# Recognition of an adenine methyltransferase by a helical minibinder

The target was an adenine methyltransferase from Gammaproteobacteria, and the starting design was a three-helix minibinder of 66 residues. All structures and binding effects described here were computed, not measured.

Target sequence: MTKANSNKLAYIGAKPGTSEEKKRDSDAWFTPPEYIDSVRTVLGGIDLDPFSSERANEIVRATKIFTIDNSAFDNDWNVGDKVKVFMNPPYSAGLCGRSVNRFIDQYDAHKFVEGIVLANNATDTRWFSALVNHCSAICFTNHRISFWNADRKNISGNTRGQAFFYFGKNSMKFKKTFEKHGFVMFPAK

Starting design: GLTEEQQEFLEFMASQAPFVLRFAEGEAADLHKKAIELYNAGKYEEANEVFEEEQELDEAENRIDN

Modelled complex:
Amino acid sequence: MTKANSNKLAYIGAKPGTSEEKKRDSDAWFTPPEYIDSVRTVLGGIDLDPFSSERANEIVRATKIFTIDNSAFDNDWNVGDKVKVFMNPPYSAGLCGRSVNRFIDQYDAHKFVEGIVLANNATDTRWFSALVNHCSAICFTNHRISFWNADRKNISGNTRGQAFFYFGKNSMKFKKTFEKHGFVMFPAK
Amino acid sequence: GLTEEQQEFLEFMASQAPFVLRFAEGEAADLHKKAIELYNAGKYEEANEVFEEEQELDEAENRIDN
Repeated sequence: MTKANSNKLAYIGAKPGTSEEKKRDSDAWFTPPEYIDSVRTVLGGIDLDPFSSERANEIVRATKIFTIDNSAFDNDWNVGDKVKVFMNPPYSAGLCGRSVNRFIDQYDAHKFVEGIVLANNATDTRWFSALVNHCSAICFTNHRISFWNADRKNISGNTRGQAFFYFGKNSMKFKKTFEKHGFVMFPAK
Repeated sequence: GLTEEQQEFLEFMASQAPFVLRFAEGEAADLHKKAIELYNAGKYEEANEVFEEEQELDEAENRIDN
């Protein structure tokens, strides 16, 4: 029987431990190091990963994580001084939209000062519009993130890339750091 | 059997179960629960069909035009 290293369908960093037999077998689910390095460069470190696990955090290395047992929906995101957030949300059953709304609410309430969201390009959804309408900058990747989707497309039958949404006051730093990954846009106000 | 693409979709949807079972409510979440029961029973083609139904409902509910 072939141990299918199934493309976990362009859902980057999503719950690597859920298929977990092991630490290494989740490589197909986590955000490739080059993107995490860029996130760290922009944010100066990652204080909170709100939809994480101990396994996922072996890659992201956030100072604090929220998990299914200590939920981002139930906890205040003000977990330190000048908190910096990196979020890759769950997608099923309306959870992506709920996670995006939580992120925006916590940002608008000043519970954290900067953040980056990694999400699929689902331009016809209300949660994607919410990210666009509230973010400071967007990077649309110029190819699929190969690590977690090296040779497979999204199951929905459409080719999808990902986008990074920057929330904060350092949009030019975000642009300079992320332009190697794709096209950086600033939403018109 | 399932195609390779269907297997990837099945595995992705099943991986969402910890969050869905604890935090989601509504018709899409109910479909997820049904699909997970089928998945855990080894009925993968049936689970895949229910996950496909869940995704279609979820996409329709998230679409901009109302």

Helix 1 supplied most of the nonpolar contact. Its F9 and F12 lay against target L9, while F19 and F23 settled on a patch that included target F51, I68, F73 and P90. Binder Q16, E54 and D58 hydrogen-bonded to the backbone of the target's Y91–G94 loop, and binder residues 61–64 ran alongside target D124–W127.

## E5I/E11M/Q16Y

The E5I/E11M/Q16Y variant was a poorer predicted binder than the start and could not be placed reliably. Neither glutamate had held a steady target contact, whereas Q16 had touched target S92 and hydrogen-bonded to the backbone of Y91. A bulky tyrosine may not preserve that bond, although its effect was not isolated.

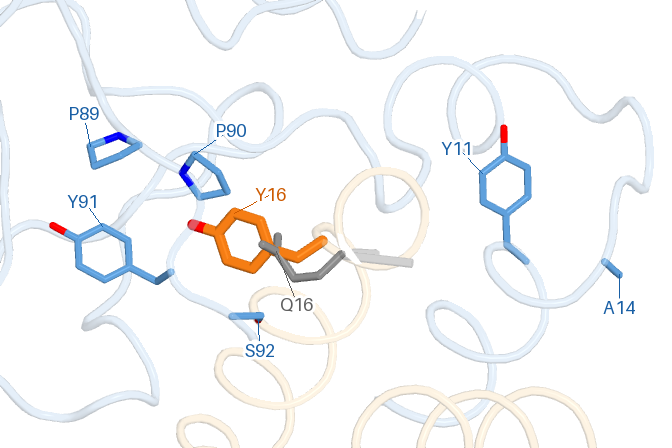
Q16Y is shown near target P90, Y91 and S92, with the old side chain gray, the new one orange and target residues blue. The close-ups each come from a single predicted structure, whose polar contacts are dashed; the text counts only contacts that most of the models share.

## N62L

N62L made predicted binding much weaker. The asparagine, at the end of helix 3, had rested against target T125 and W127 and shared a main-chain hydrogen bond with R126. Leucine is similar in size but gave no dependable pose, suggesting that polarity mattered here.

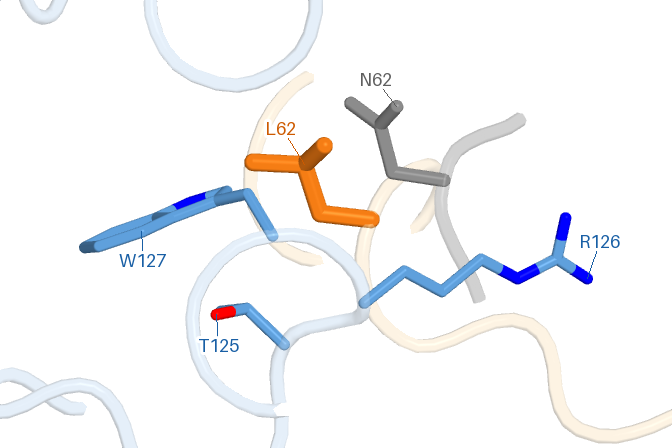
N62L is shown beside target T125, R126 and W127.

## F9M

With F9M, predicted binding was also much weaker. The phenylalanine had met target L9, and flexible methionine may have been a poor substitute for its broad, rigid ring. The variant's placement was too uncertain to confirm this.

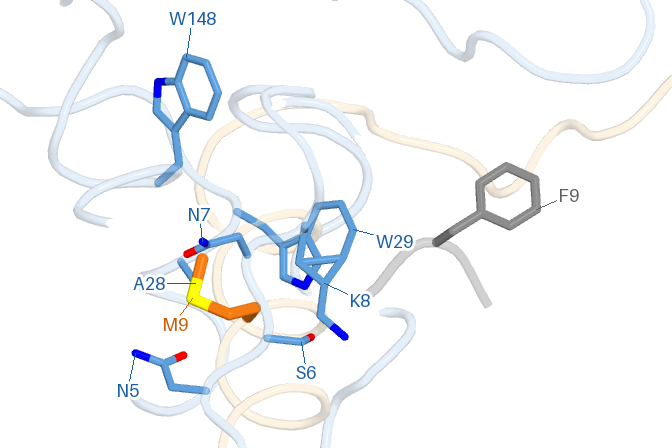
F9M is overlaid on the earlier design's pose, near target K8, A28 and W29.

## E11L/H32F/N62Q

E11L/H32F/N62Q left predicted binding about the same and was not kept. In a shifted pose, L11 reached target I12, and F32 in helix 2 made fuller contact with target S92. Q62 retained the contacts with target T125 and R126 but lost W127, so gains and losses may have cancelled.

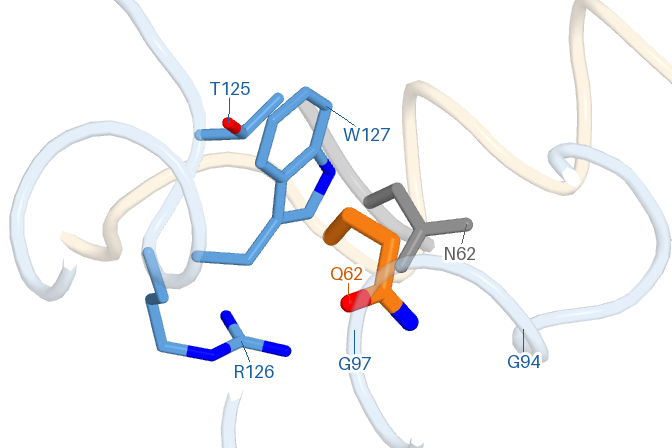
N62Q is shown with target T125, R126 and W127.

## R63I

R63I gave a poorer predicted binder, with no clear binding mode. In the tail after helix 3, the arginine had formed a salt bridge with target D124. Isoleucine cannot pair with a carboxylate, which plausibly explained the loss.

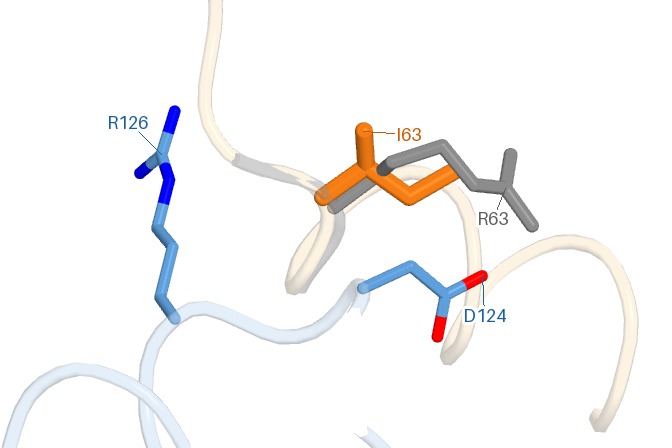
R63I is shown next to target D124 and R126.

## N62E

Predicted binding was stronger with N62E, and this variant became the working design. The glutamate kept the asparagine's contacts with target T125, R126 and W127. As the pose shifted, binder D58 moved its hydrogen bond from the backbone of target G94 to that of A93, which binder E54 released. A negative charge near target R126 may have helped, but no salt bridge appeared, and the contacts did not clearly explain the gain.

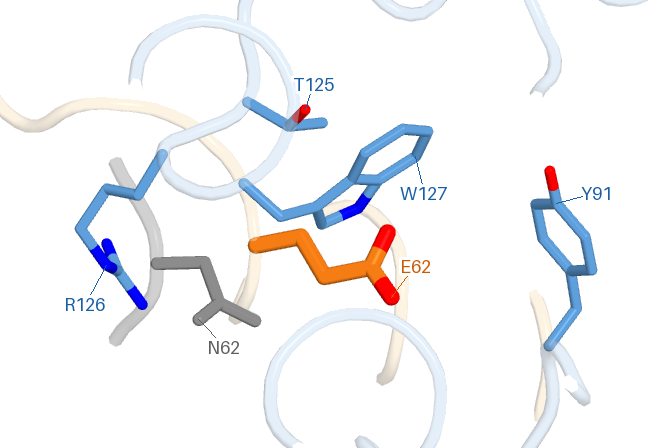
N62E is shown among target Y91, T125, R126 and W127.

## F51L/Q55R/D58N

Against the new working design, F51L/Q55R/D58N was a much poorer predicted binder. These helix 3 replacements left no trustworthy pose. Binder F51 had lacked a steady target contact, Q55 had grazed target R160, and D58 had bonded to the backbone of target A93. Repulsion between arginines, a weaker hydrogen bond or disturbed packing within the binder could each have contributed.

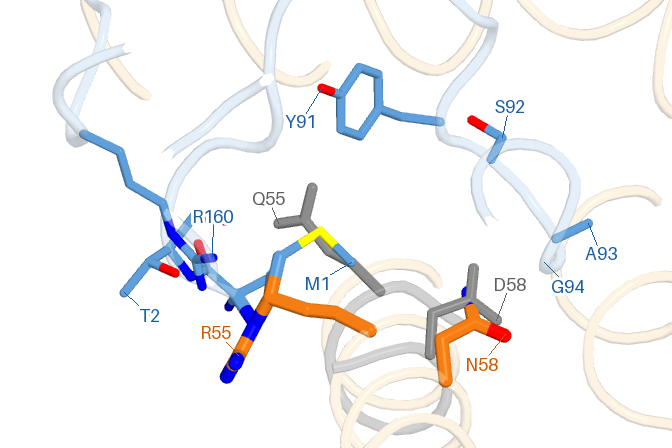
D58N and Q55R are shown near target S92, A93, G94 and R160.

## E11A/R22A/E37A

E11A/R22A/E37A made predicted binding much stronger, and all three alanines were carried forward. E11 had only brushed target W29, whereas A11 lay against target I155. A22 still touched target I68 but gave up the arginine's hydrogen bond to that residue's backbone and its salt bridge with target D69. Position 37, in helix 2, had no steady target contact in either form.

The lost polar bonds were thus dispensable in this combination. Alanine's small size and preference for helices may have helped, but no single replacement could be credited.

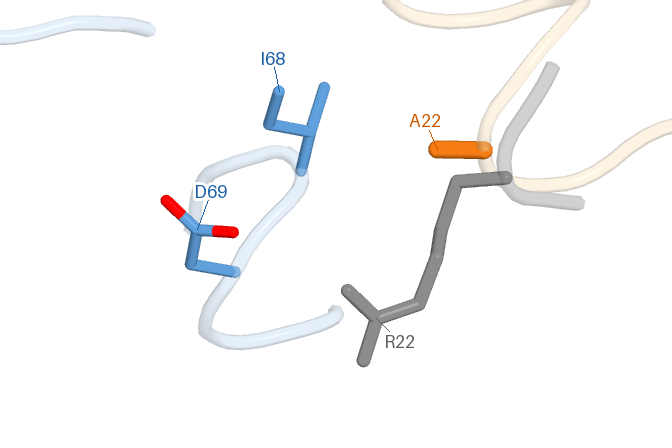
R22A is shown beside target I68 and D69.

## A11M/A14N/R63E

Predicted binding became weaker with A11M/A14N/R63E. The pose shifted, with M11 still against target I155 and N14 losing alanine's faint contact with target S26. E63 kept its main-chain bond to target R126 but lost the salt bridge with D124. Placing like charges together was a plausible cost, and R63I had also pointed to a preference for arginine.

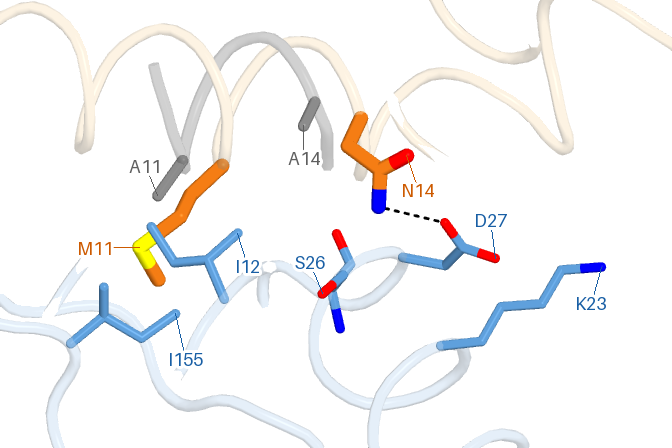
A11M and A14N are shown with target I12, S26, D27 and I155.

## E8V/A11G/A14R

E8V/A11G/A14R was a better predicted binder and took over as the working design. V8 traded glutamate's hydrogen bond to target S156 for packing against W29 and G157. G11 lost the contact with target I155, while R14 formed a salt bridge with target D27. The pose also adjusted, bringing binder S15, P18 and F23 against target A28, R24 and F51, respectively. The gain may have come from this broader seating of helix 1.

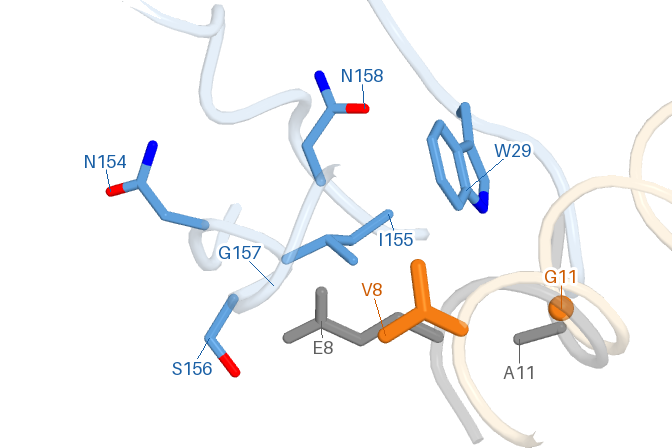
E8V and A11G are shown near target W29, I155, S156 and G157.

## E5Q/Q16R/F19P

E5Q/Q16R/F19P had much weaker predicted binding, and its position on the target was unresolved. E5 had been marginal, but Q16 had bonded to the backbone of target Y91 and S92, and F19 had covered target F51, I68 and P90. Proline removed that ring and probably distorted helix 1, while arginine may have been too long to copy glutamine's bonds.

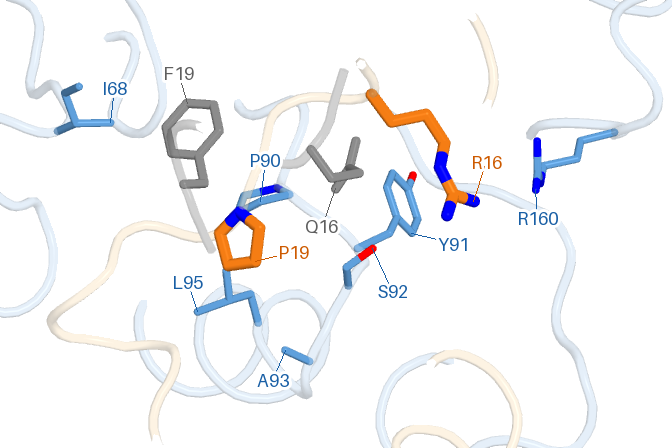
Q16R and F19P are overlaid on the earlier design's pose, near target I68, P90, Y91 and S92.

## M13L

M13L produced a poorer predicted binder. Both side chains only skimmed target S92, so direct contact offered little explanation. Branched leucine may have reseated helix 1: in the shifted pose, binder P18 left target R24, although binder E54 regained its bond to target A93.

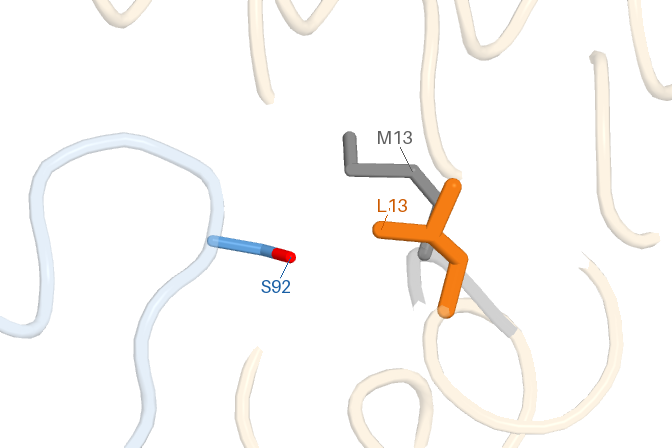
M13L is shown next to target S92.

## A22I/D58N/E61I

For A22I/D58N/E61I, predicted binding was much weaker, and no reliable pose emerged. Isoleucine may have crowded target I68 where A22 had fitted, and neutral asparagine may have weakened D58's bond to target A93. E61 had bonded to target R126 through its main chain, leaving the role of its side chain unclear.

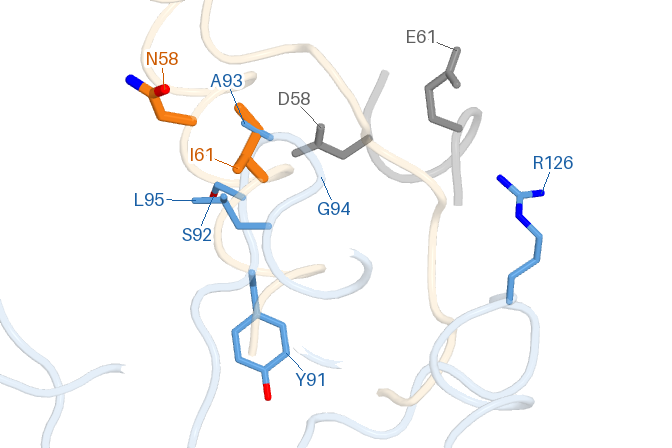
D58N and E61I are overlaid on the earlier design's pose, near target A93, G94 and R126.

## F23Y

Predicted binding was essentially unchanged by F23Y, so phenylalanine stayed. Tyrosine preserved the packing against target F51, I68, S71, F73 and L95 and added a hydrogen bond to the backbone of T67. That bond may only have repaid the cost of removing water from the hydroxyl.

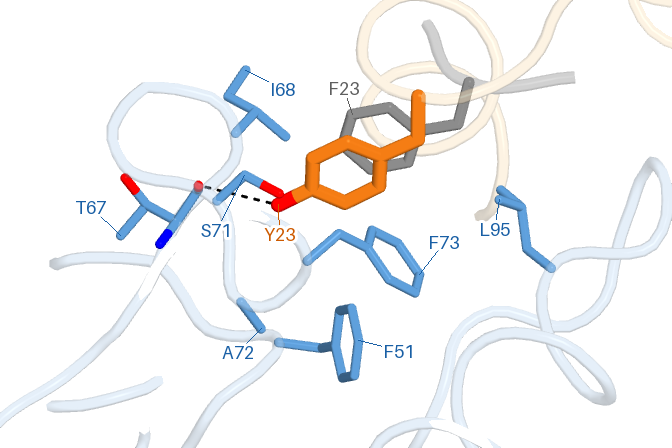
F23Y is shown among target F51, T67, I68, F73 and L95.

## V8Q/H32L/D58N

V8Q/H32L/D58N proved a much poorer predicted binder, with no well-defined pose. It replaced the valine lying on target W29 and G157, a histidine scarcely reaching target S92, and the aspartate bonded to target A93. Every variant containing D58N fared much worse, which implicated the carboxylate, although that replacement was never made alone.

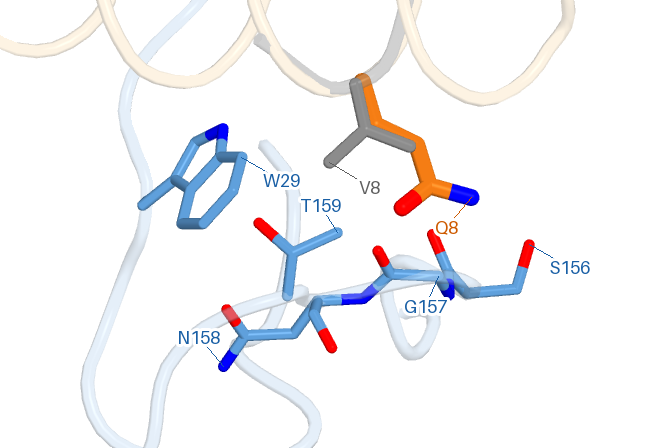
V8Q is overlaid on the earlier design's pose, near target W29, S156 and G157.

## R14A/S15Q/E62N

R14A/S15Q/E62N led to weaker predicted binding and was not kept. A14 lost the salt bridge with target D27, and N62 lacked a hydrogen bond to target W127 that E62 made in the working design. Binder F12 also left target W29, and Q16 loosened its hold on target Y91 and S92. New bonds from binder Q15 and D58 to the backbone of target W29 and G94, respectively, apparently did not compensate.

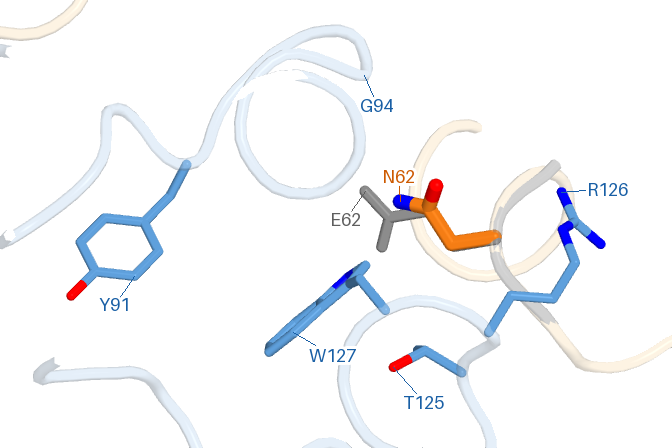
E62N is shown with target Y91, T125, R126 and W127.

## The final design

The best design carried E8V/E11G/A14R/R22A/E37A/N62E. It was a much better predicted binder than the start, and its interface was modelled with confidence.

Final sequence: GLTEEQQVFLGFMRSQAPFVLAFAEGEAADLHKKAIALYNAGKYEEANEVFEEEQELDEAEERIDN

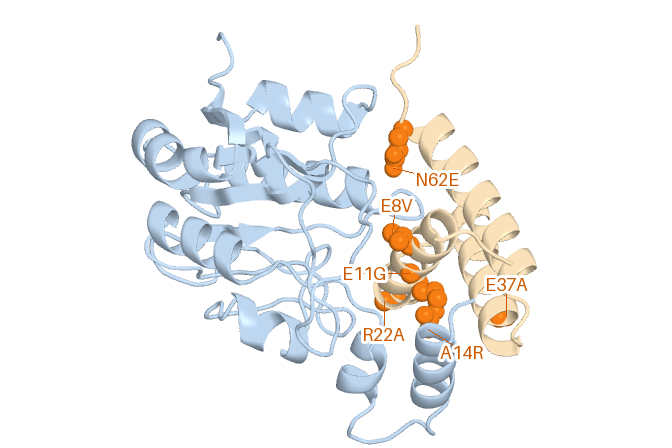
The final complex is shown with the target pale blue, the binder pale orange and side chains that differ from the start as orange spheres.

## What this target wants from a binder

The predictions favored aromatic rings at binder positions 19 and 23 over the target's F51/I68 patch, with no benefit from a hydroxyl at 23. Alanine sufficed beside them at 22. Further along helix 1, the favored combination placed nonpolar V8 and F12 on target W29, a small residue at 11, and arginine at 14 opposite target D27. Binder F9 and M13 were worth retaining, although neither was a main contact in the final model.

The target's exposed backbone was best matched by polar partners, with binder Q16 facing target Y91 and S92 and binder D58 facing target A93. Along target D124–W127, the models favored main-chain bonds from binder residues 61–64, with glutamate at 62 and arginine at 63.

The predictions argued directly against leucine at 62 and isoleucine at 63. Less directly, because the replacements came in groups, they argued against proline at 19, larger residues at 16, an acid at 63 and loss of the negative charge at 58.